# Tuning a nanobody against thioredoxin

The target was a gammaproteobacterial thioredoxin, and the binder a nanobody of 113 residues.

Target sequence: MAFARDAVAVEPEAASIAASEGWLLLEFGAPWCGHCIAAQPALQALADGQALAHVKVEDGKGRPLGRAFRVTLWPTVVLLHDGQERARVVRPRDSDDLGPLLAALARG

Starting design: EVQLVESGGGVVQPGGSLRLSCVASRITVRDHQMAWYRQTPGNQRDWLATITISGDELYADSVKGRFTVSRDNAKNTVYLQMNSLRPEDTALYYCRDDNYGYWGQGTLVTVSS

Predicted starting complex, target first:
Amino acid sequence: MAFARDAVAVEPEAASIAASEGWLLLEFGAPWCGHCIAAQPALQALADGQALAHVKVEDGKGRPLGRAFRVTLWPTVVLLHDGQERARVVRPRDSDDLGPLLAALARG
Amino acid sequence: EVQLVESGGGVVQPGGSLRLSCVASRITVRDHQMAWYRQTPGNQRDWLATITISGDELYADSVKGRFTVSRDNAKNTVYLQMNSLRPEDTALYYCRDDNYGYWGQGTLVTVSS
């Protein structure tokens, strides 16, 4: 299933993310965050349209995965390939703001 | 606080070239995803080019082949080389730190006869 509606119940370990294979859309945020809510339609279109694995992670103070990815604003959406960060976007409002992710996907 | 200062904008004729600079302070451009955007009056900022943490260059279709993003880590500076400029490239050009979401003040490019 590409688009994830809910954040994972247990935060993934950074080592598990680093060992992942293929494309992964890793989203950091919070369910009550207005910018996060606003970004969901565009992120759903991207994840479903590209058949991307999508992992939604709740972030906050003391949360190690968000710290490992230097998340400072919500949502931060990181595109990985084989565990390596290929691009990110911060506070995308619509599909037009996902250009860097689409360009990274096209480049392979 | 992060500070991004763009420069190099100006008036140029169609077909001309300009090189924009973005000097950063309080971040190291090598360690962040850095990007260029532009904005025309009444419109949202449009993404143009990105240099990623790994050094990969990403481009919007509208500028691919004409614009080149690069960085000089020793000068803590990101560049946008703009070639074959067209009147529709007239805009305010912004540098952005994608990790922190910080914007520069912008530099104006006018492409006109």
């Amino acid at each position: 299933m590409a688009f994830a509606r809910d954040a994972v119940a247990v935060e993934p370990e950074a080592a598990s993310i680093a060992a992942s294979e293929g494309w992964l859309l890793l989203e950091f945020g919070a369910p009550w965050c207005g910018h996060c809510i606003a970004a969901q339609p565009a992120l759903q279109a991207l994840a479903d349209g590209q058949a991307l694995a999508h992992v939604k992670v709740e972030d906050g103070k003391g949360r190690p995965l968000g710290r490992a990815f230097r998340v400072t604003l919500w949502p931060t959406v990181v595109l990985l390939h084989d565990g390596q960060e290929r691009a990110r976007v911060v506070r995308p409002r619509d599909s037009d703001d996902l250009g860097p992710l689409l360009a990274a996907l096209a480049r392979g | 606080e992060v500070q991004l200062v763009e420069s190099g904008g100006g008036v140029v004729q169609p077909g001309g070239s300009l090189r924009l600079s973005c000097v950063a302070s309080r971040i190291t451009v090598r360690d962040h995803q850095m990007a260029w955007y532009r904005q025309t009056p009444g419109n949202q900022r449009d993404w143009l080019a990105t240099i990623t943490i790994s050094g990969d260059e990403l481009y919007a279709d509208s500028v691919k082949g004409r614009f080149t993003v690069s960085r000089d880590n020793a000068k803590n500076t990101v560049y946008l080389q703009m070639n074959s400029l067209r009147p529709e490239d007239t805009a305010l050009y912004y540098c952005r730190d994608d990790n922190y979401g910080y914007w520069g003040q912008g530099t104006l490019v006018t492409v006109s006869s």

All structures and binding outcomes here came from scoring predicted complexes, not from measurement. Residues are numbered sequentially along each chain, not by an antibody scheme.

The starting nanobody lay across a strand, a helix and a loop of the target. Its CDR1 residue Q33 rested on target A87 and R88 and hydrogen-bonded to the R88 backbone. Framework W47 and CDR2 L58 covered the target helix, W47 over G99, P100 and A103, and L58 over P100, A103 and A104. Binder D56 formed salt bridges with target R86 and R107. In CDR3, N99 and Y100 met the target loop at T72.

## Trial 1: N99V

N99V made predicted affinity fall sharply. The CDR3 asparagine had lain against target R88 and made a backbone hydrogen bond to target T72; with valine, the model could not place the nanobody reliably. Valine can make the same backbone bond, so the contacts do not explain the loss in this background. The starting design remained the running best.

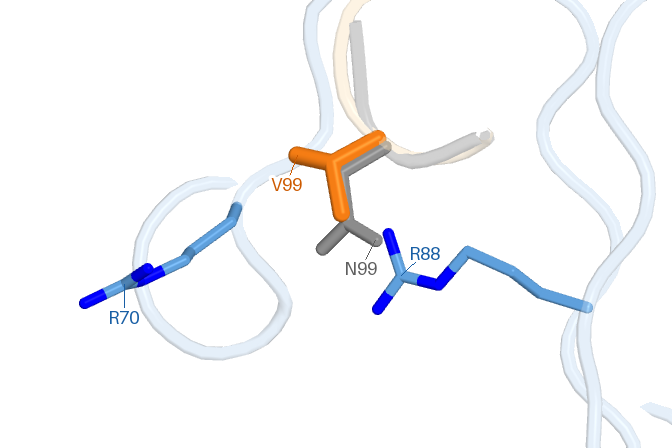
N99V overlaid on the earlier pose near target R70 and R88, with the old side chain gray, the new one orange and target residues blue. The close-ups each come from a single predicted structure, whose polar contacts are dashed; some don't hold up in repeat predictions, and the text doesn't count them.

## Trial 2: H32D

With H32D, predicted affinity rose. The histidine in CDR1 had only grazed target R70, whereas aspartate formed a salt bridge with it. Binder D31 also gained a backbone hydrogen bond to R70, and binder I53 settled against target E85. Pairing the arginine with a carboxylate probably helped seat the neighboring residues. This design became the running best.

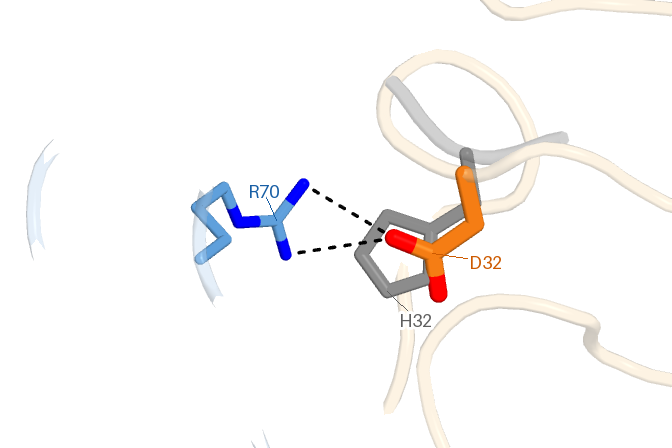
H32D beside target R70.

## Trial 3: D31N+R96Y+D98N+N99S

D31N+R96Y+D98N+N99S was predicted to be harmful. Binder position 31 lost its backbone bond to target R70. In CDR3, S99 kept the bond to target T72 but no longer lay against R88, while N98 gained a hydrogen bond to the R88 backbone. Y96, like the arginine before it, only skimmed target V90. Removing two acids near target arginines may have contributed, but no single change could be blamed, and none was kept.

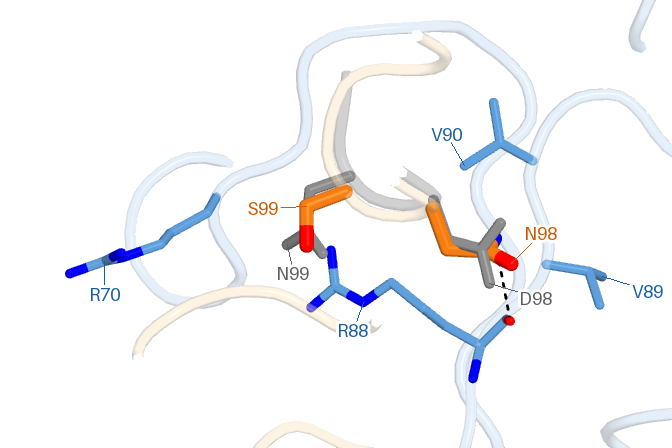
N99S and D98N with target R70, R88, V89 and V90.

## Trial 4: D32E

D32E left predicted affinity about where it was. Glutamate preserved the salt bridge to target R70, although binder I53 lost contact with target E85 and binder N99 with target R88. The charge pair apparently mattered more than the exact length of the side chain. The running best kept D32.

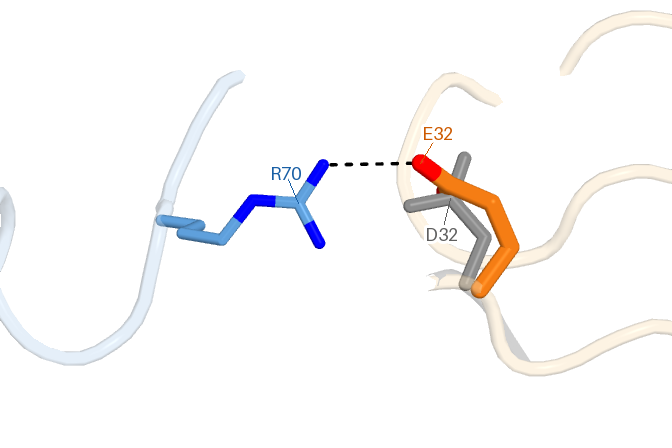
D32E next to target R70.

## Trial 5: D32S

Predicted affinity fell steeply with D32S. Serine, short and neutral, made no lasting contact with the target, and the R70 salt bridge disappeared. The binder's I53 and N99 contacts went too, but glutamate had shed those at no evident cost. That comparison points to the missing negative charge as the likely cause, and D32 stayed.

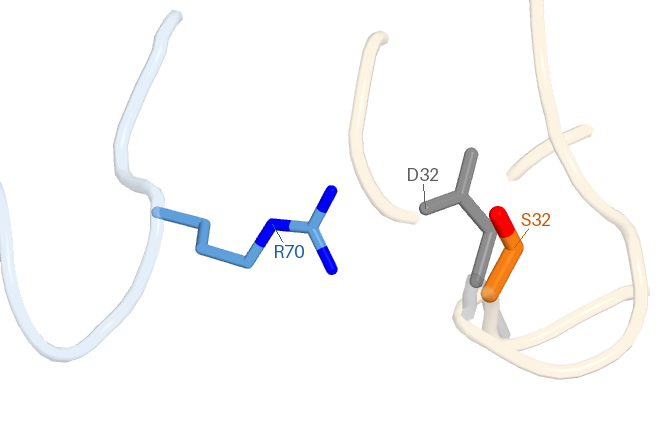
D32S and target R70.

## Trial 6: T52S+L58V+Y100W+G101S

T52S+L58V+Y100W+G101S was predicted to be very harmful. Binder L58 had covered target P100, A103 and A104, and binder Y100 had leaned on target T72. Binder T52 and G101 had been marginal, near target R86 and A87 and near L73, respectively. The variant had no dependable docking position. Valine may have been too short to reach the helix, or tryptophan too large for the loop, but the effects could not be separated. The set was dropped.

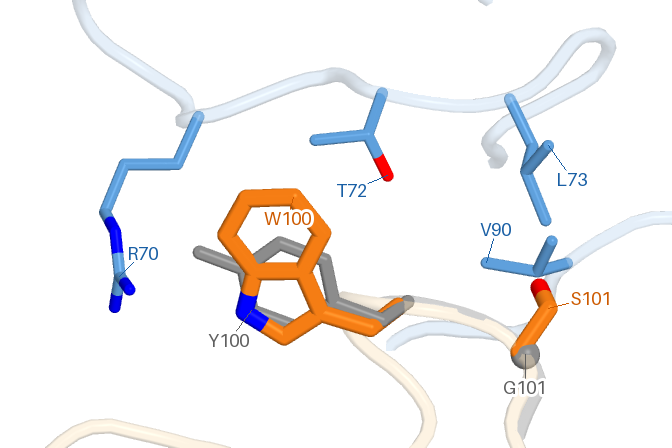
Y100W and G101S superposed on the earlier pose, with target R70, T72, L73 and V90.

## Trial 7: T52I+L58N+D98T+Y100L

For T52I+L58N+D98T+Y100L, predicted affinity dropped a long way. The model again failed to settle on a binding mode. Asparagine at binder 58 would put a polar amide where leucine had met the target's proline and alanines, plausibly a poor match. However, the set also replaced the tyrosine against target T72, enlarged binder 52 and removed an acid near target R88, so the cause stayed open. The running best was unchanged.

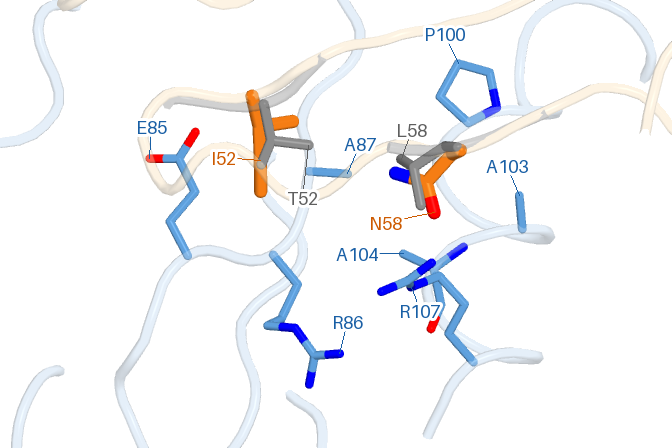
L58N and T52I placed on the earlier pose, with target E85, R86, A87, P100, A103, A104 and R107.

## Trial 8: T52F

On its own, T52F was predicted to be strongly harmful. The CDR2 threonine had only brushed target R86 and A87, yet phenylalanine left the complex without a reliable pose. A light contact need not mean spare room: the ring may have been too bulky to fit beside the target strand. T52 was retained.

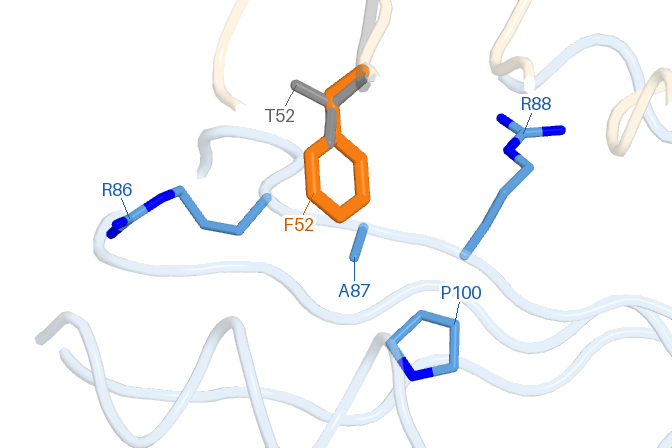
T52F overlaid on the earlier pose among target R86, A87, R88 and P100.

## Trial 9: G101V

G101V raised predicted affinity. The CDR3 glycine had scarcely reached target L73, while valine nestled against both L73 and V90. A compact nonpolar side chain suits those aliphatic neighbors and probably buried surface that glycine had left uncovered. The running best now carried H32D+G101V.

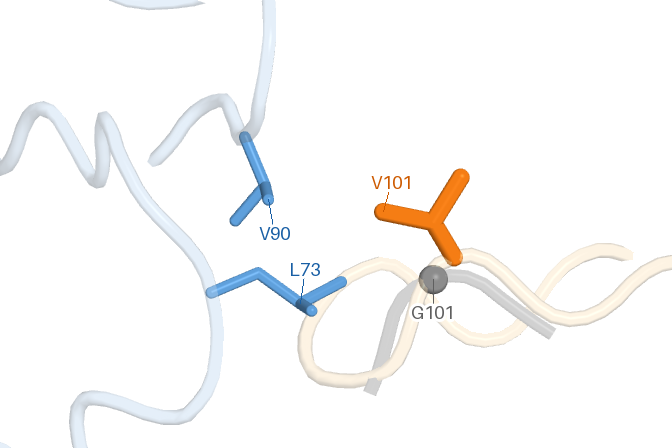
G101V with target L73 and V90.

## Trial 10: Q33L+D56N+L58E+V101G

Q33L+D56N+L58E+V101G brought a large fall in predicted affinity. No trustworthy pose emerged. The changes removed the binder's amide that bonded to the target R88 backbone, its charge facing R86 and R107, its leucine on the helix and its valine against L73 and V90. Any of these could have contributed, though only the last had been tested alone, in the opposite direction. All were discarded.

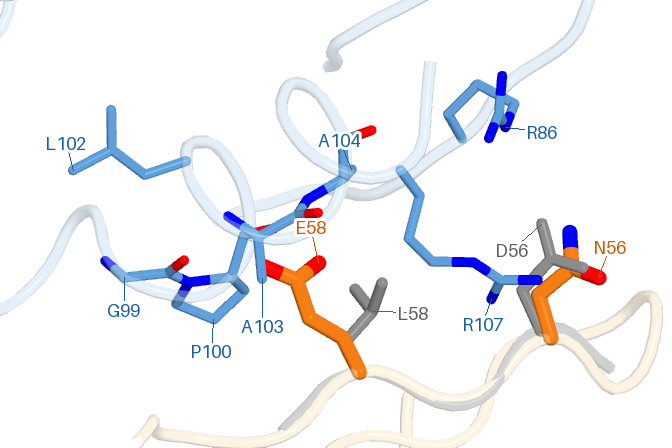
L58E and D56N set on the earlier pose, with target R86, G99, P100, L102, A103, A104 and R107.

## Trial 11: D31L

D31L was predicted to be harmless, though no improvement. Leucine kept the backbone hydrogen bond to target R70 that aspartate had made. Unlike its neighbor at 32, binder position 31 seemed not to need a negative charge, which suggests that the lost acid here was not the trouble in trial 3. The running best kept D31.

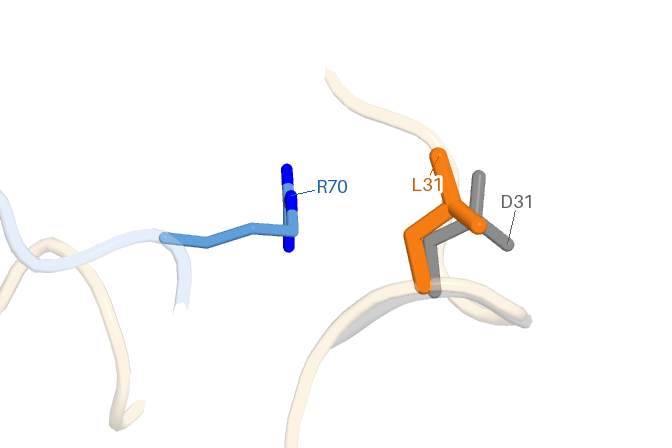
D31L alongside target R70.

## Trial 12: Q33N

Predicted affinity fell heavily with Q33N. Glutamine had rested on target A87 and R88 and bonded to the R88 backbone; asparagine, one methylene shorter, only grazed target E85 and R88. Binder D32 lost its salt bridge to R70, and I53 its contact with E85. New contacts from binder D31 to R70 and D98 to R88 did not compensate. The amide apparently needed glutamine's reach to hold CDR1 in position, and Q33 stayed.

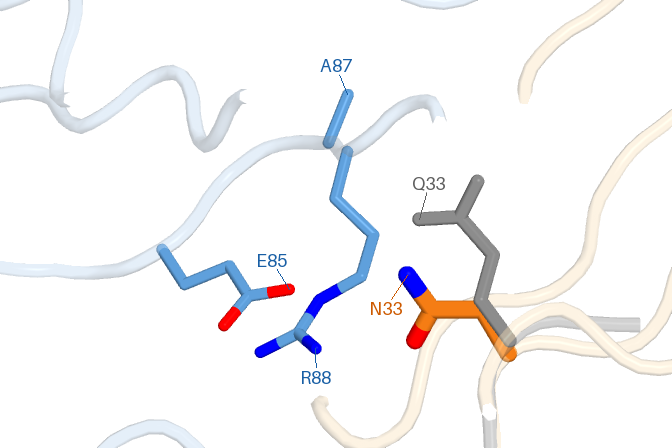
Q33N with target E85, A87 and R88.

## Trial 13: S54N+Y59R+N99V+Y100K

S54N+Y59R+N99V+Y100K was predicted to be helpful. In CDR2, N54 hydrogen-bonded to the backbone of target E85, a residue that serine had hardly reached, while R59 stayed as marginal to target A103 as the tyrosine had been. In CDR3, V99 kept the backbone bond to target T72 and lay against R70 and R88. K100 gave up the tyrosine's contact with T72 and brought a positive charge near target R70, normally an unfavorable pairing. Framework Q44 gained a hydrogen bond to target R93.

The added contacts may have outweighed that repulsion, but no one change could take the credit. N99V had been very harmful in trial 1, so its effect appeared to depend on the surrounding sequence. All four changes entered the running best.

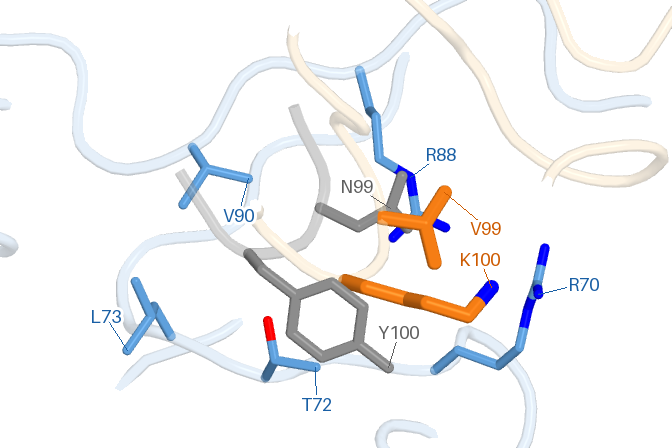
N99V and Y100K with target R70, T72, L73, R88 and V90.

## Trial 14: D98P

D98P sent predicted affinity down sharply. Binder D98 had made only glancing contact with target R88 and V90, so direct contacts hardly explain why the pose became uncertain. Proline removes the charge and restricts the backbone, and it may have distorted the CDR3 segment that presents V99 and V101. It was not kept.

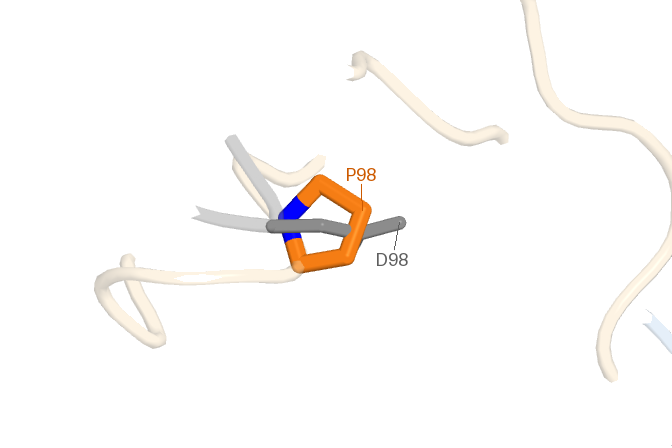
D98P superposed on the earlier pose, with no target residue close enough to be drawn.

## Trial 15: D98K

D98K was predicted to be severely harmful. In place of the aspartate's slight contact with target R88 and V90, there was no stable placement of the nanobody at all. Lysine reverses the charge near R88 and might be repelled by it. Together with the proline result, this suggests that the aspartate offered favorable electrostatics, support for the loop, or both. D98 remained.

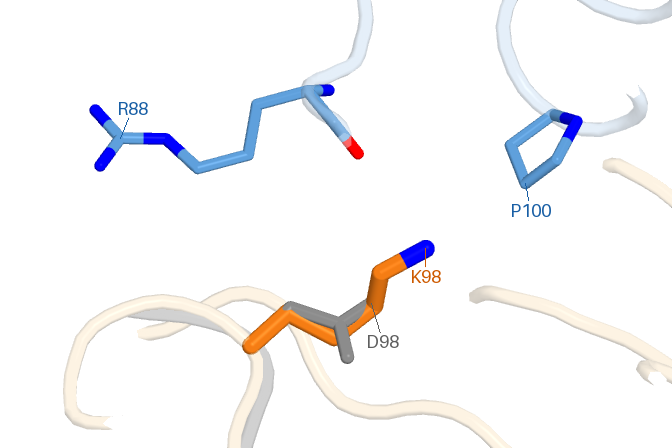
D98K overlaid on the earlier pose, with target R88 and P100.

## Trial 16: Q33L

With Q33L alone, predicted affinity fell by a wide margin. The model no longer found a convincing complex. Leucine could in principle rest on target A87 and R88 as glutamine had, but its side chain cannot hydrogen-bond to the R88 backbone. Taken with Q33N, this implies that binder position 33 needed both length and a polar tip. Glutamine was retained.

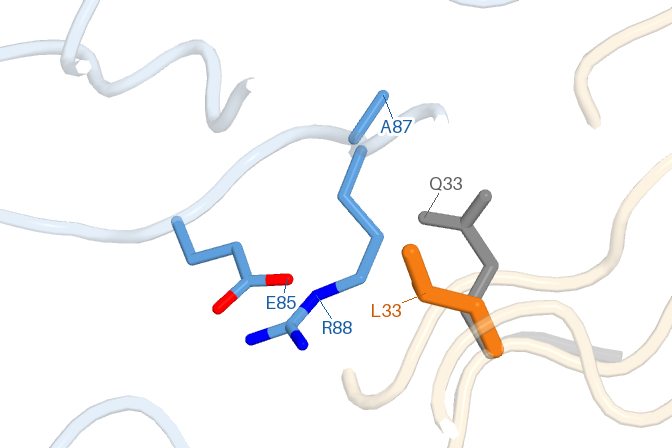
Q33L placed on the earlier pose near target E85, A87 and R88.

## Trial 17: R59H

R59H made no appreciable difference to predicted affinity. Histidine, like arginine and tyrosine before it, only skimmed target A103. Binder position 59 appeared peripheral, making the arginine an unlikely source of the gain in trial 13. The running best kept R59.

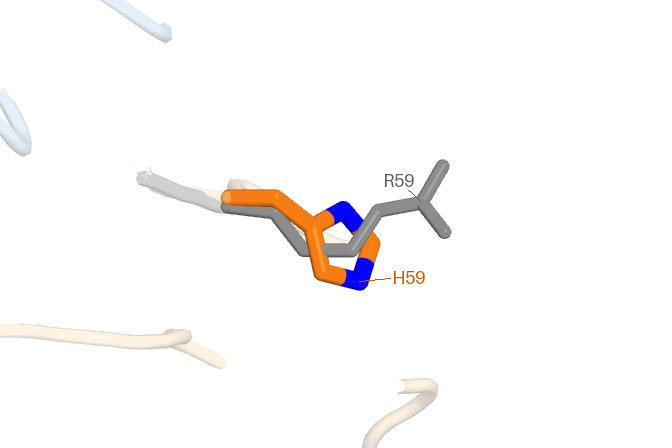
R59H, with no target residue near enough to be shown.

## The final design and what the target wants

The best design overall came from trial 13 and carried H32D+S54N+Y59R+N99V+Y100K+G101V. Its predicted affinity was far above that of the start, and its interface was modelled with confidence.

Final design: EVQLVESGGGVVQPGGSLRLSCVASRITVRDDQMAWYRQTPGNQRDWLATITINGDELRADSVKGRFTVSRDNAKNTVYLQMNSLRPEDTALYYCRDDVKVYWGQGTLVTVSS

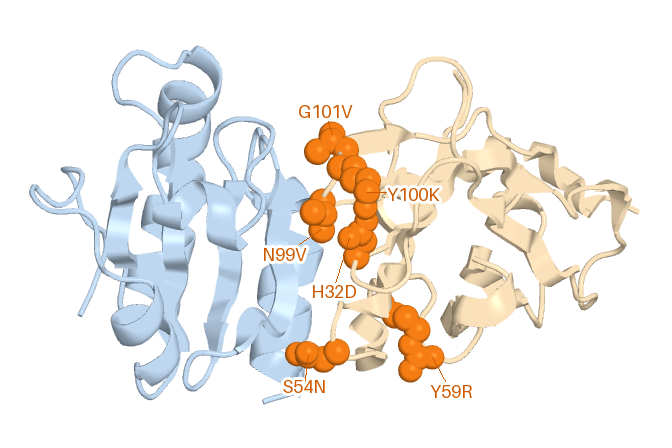
The whole final complex, with the target pale blue, the binder pale orange and side chains that differ from the start as orange spheres.

The predictions favored a binder that answered this arginine-rich surface with well-placed acids and polar groups. The clearest preferences were an acid at binder 32, either aspartate or glutamate, for target R70; glutamine at 33 for the target R88 backbone; and valine rather than glycine at 101 for target L73 and V90. Aspartate at binder 98 was favored despite its slight contact.

The rest of the modelled interface was less directly tested. Binder W47 and L58 supplied nonpolar cover for the target helix, D56 paired with target R107, I53 and N54 engaged E85, Q44 met R93, and V99 lay against R70 and R88 while bonding to T72. Binder positions 31 and 59 tolerated the single changes tried, and K100 was never shown to be useful in itself.

The predictions argued against removing the charge at binder 32, shortening the side chain at 33 or making it nonpolar, putting a bulky ring at 52, and placing proline or lysine at 98. They also warned against assuming that a change such as N99V behaves alike in every background.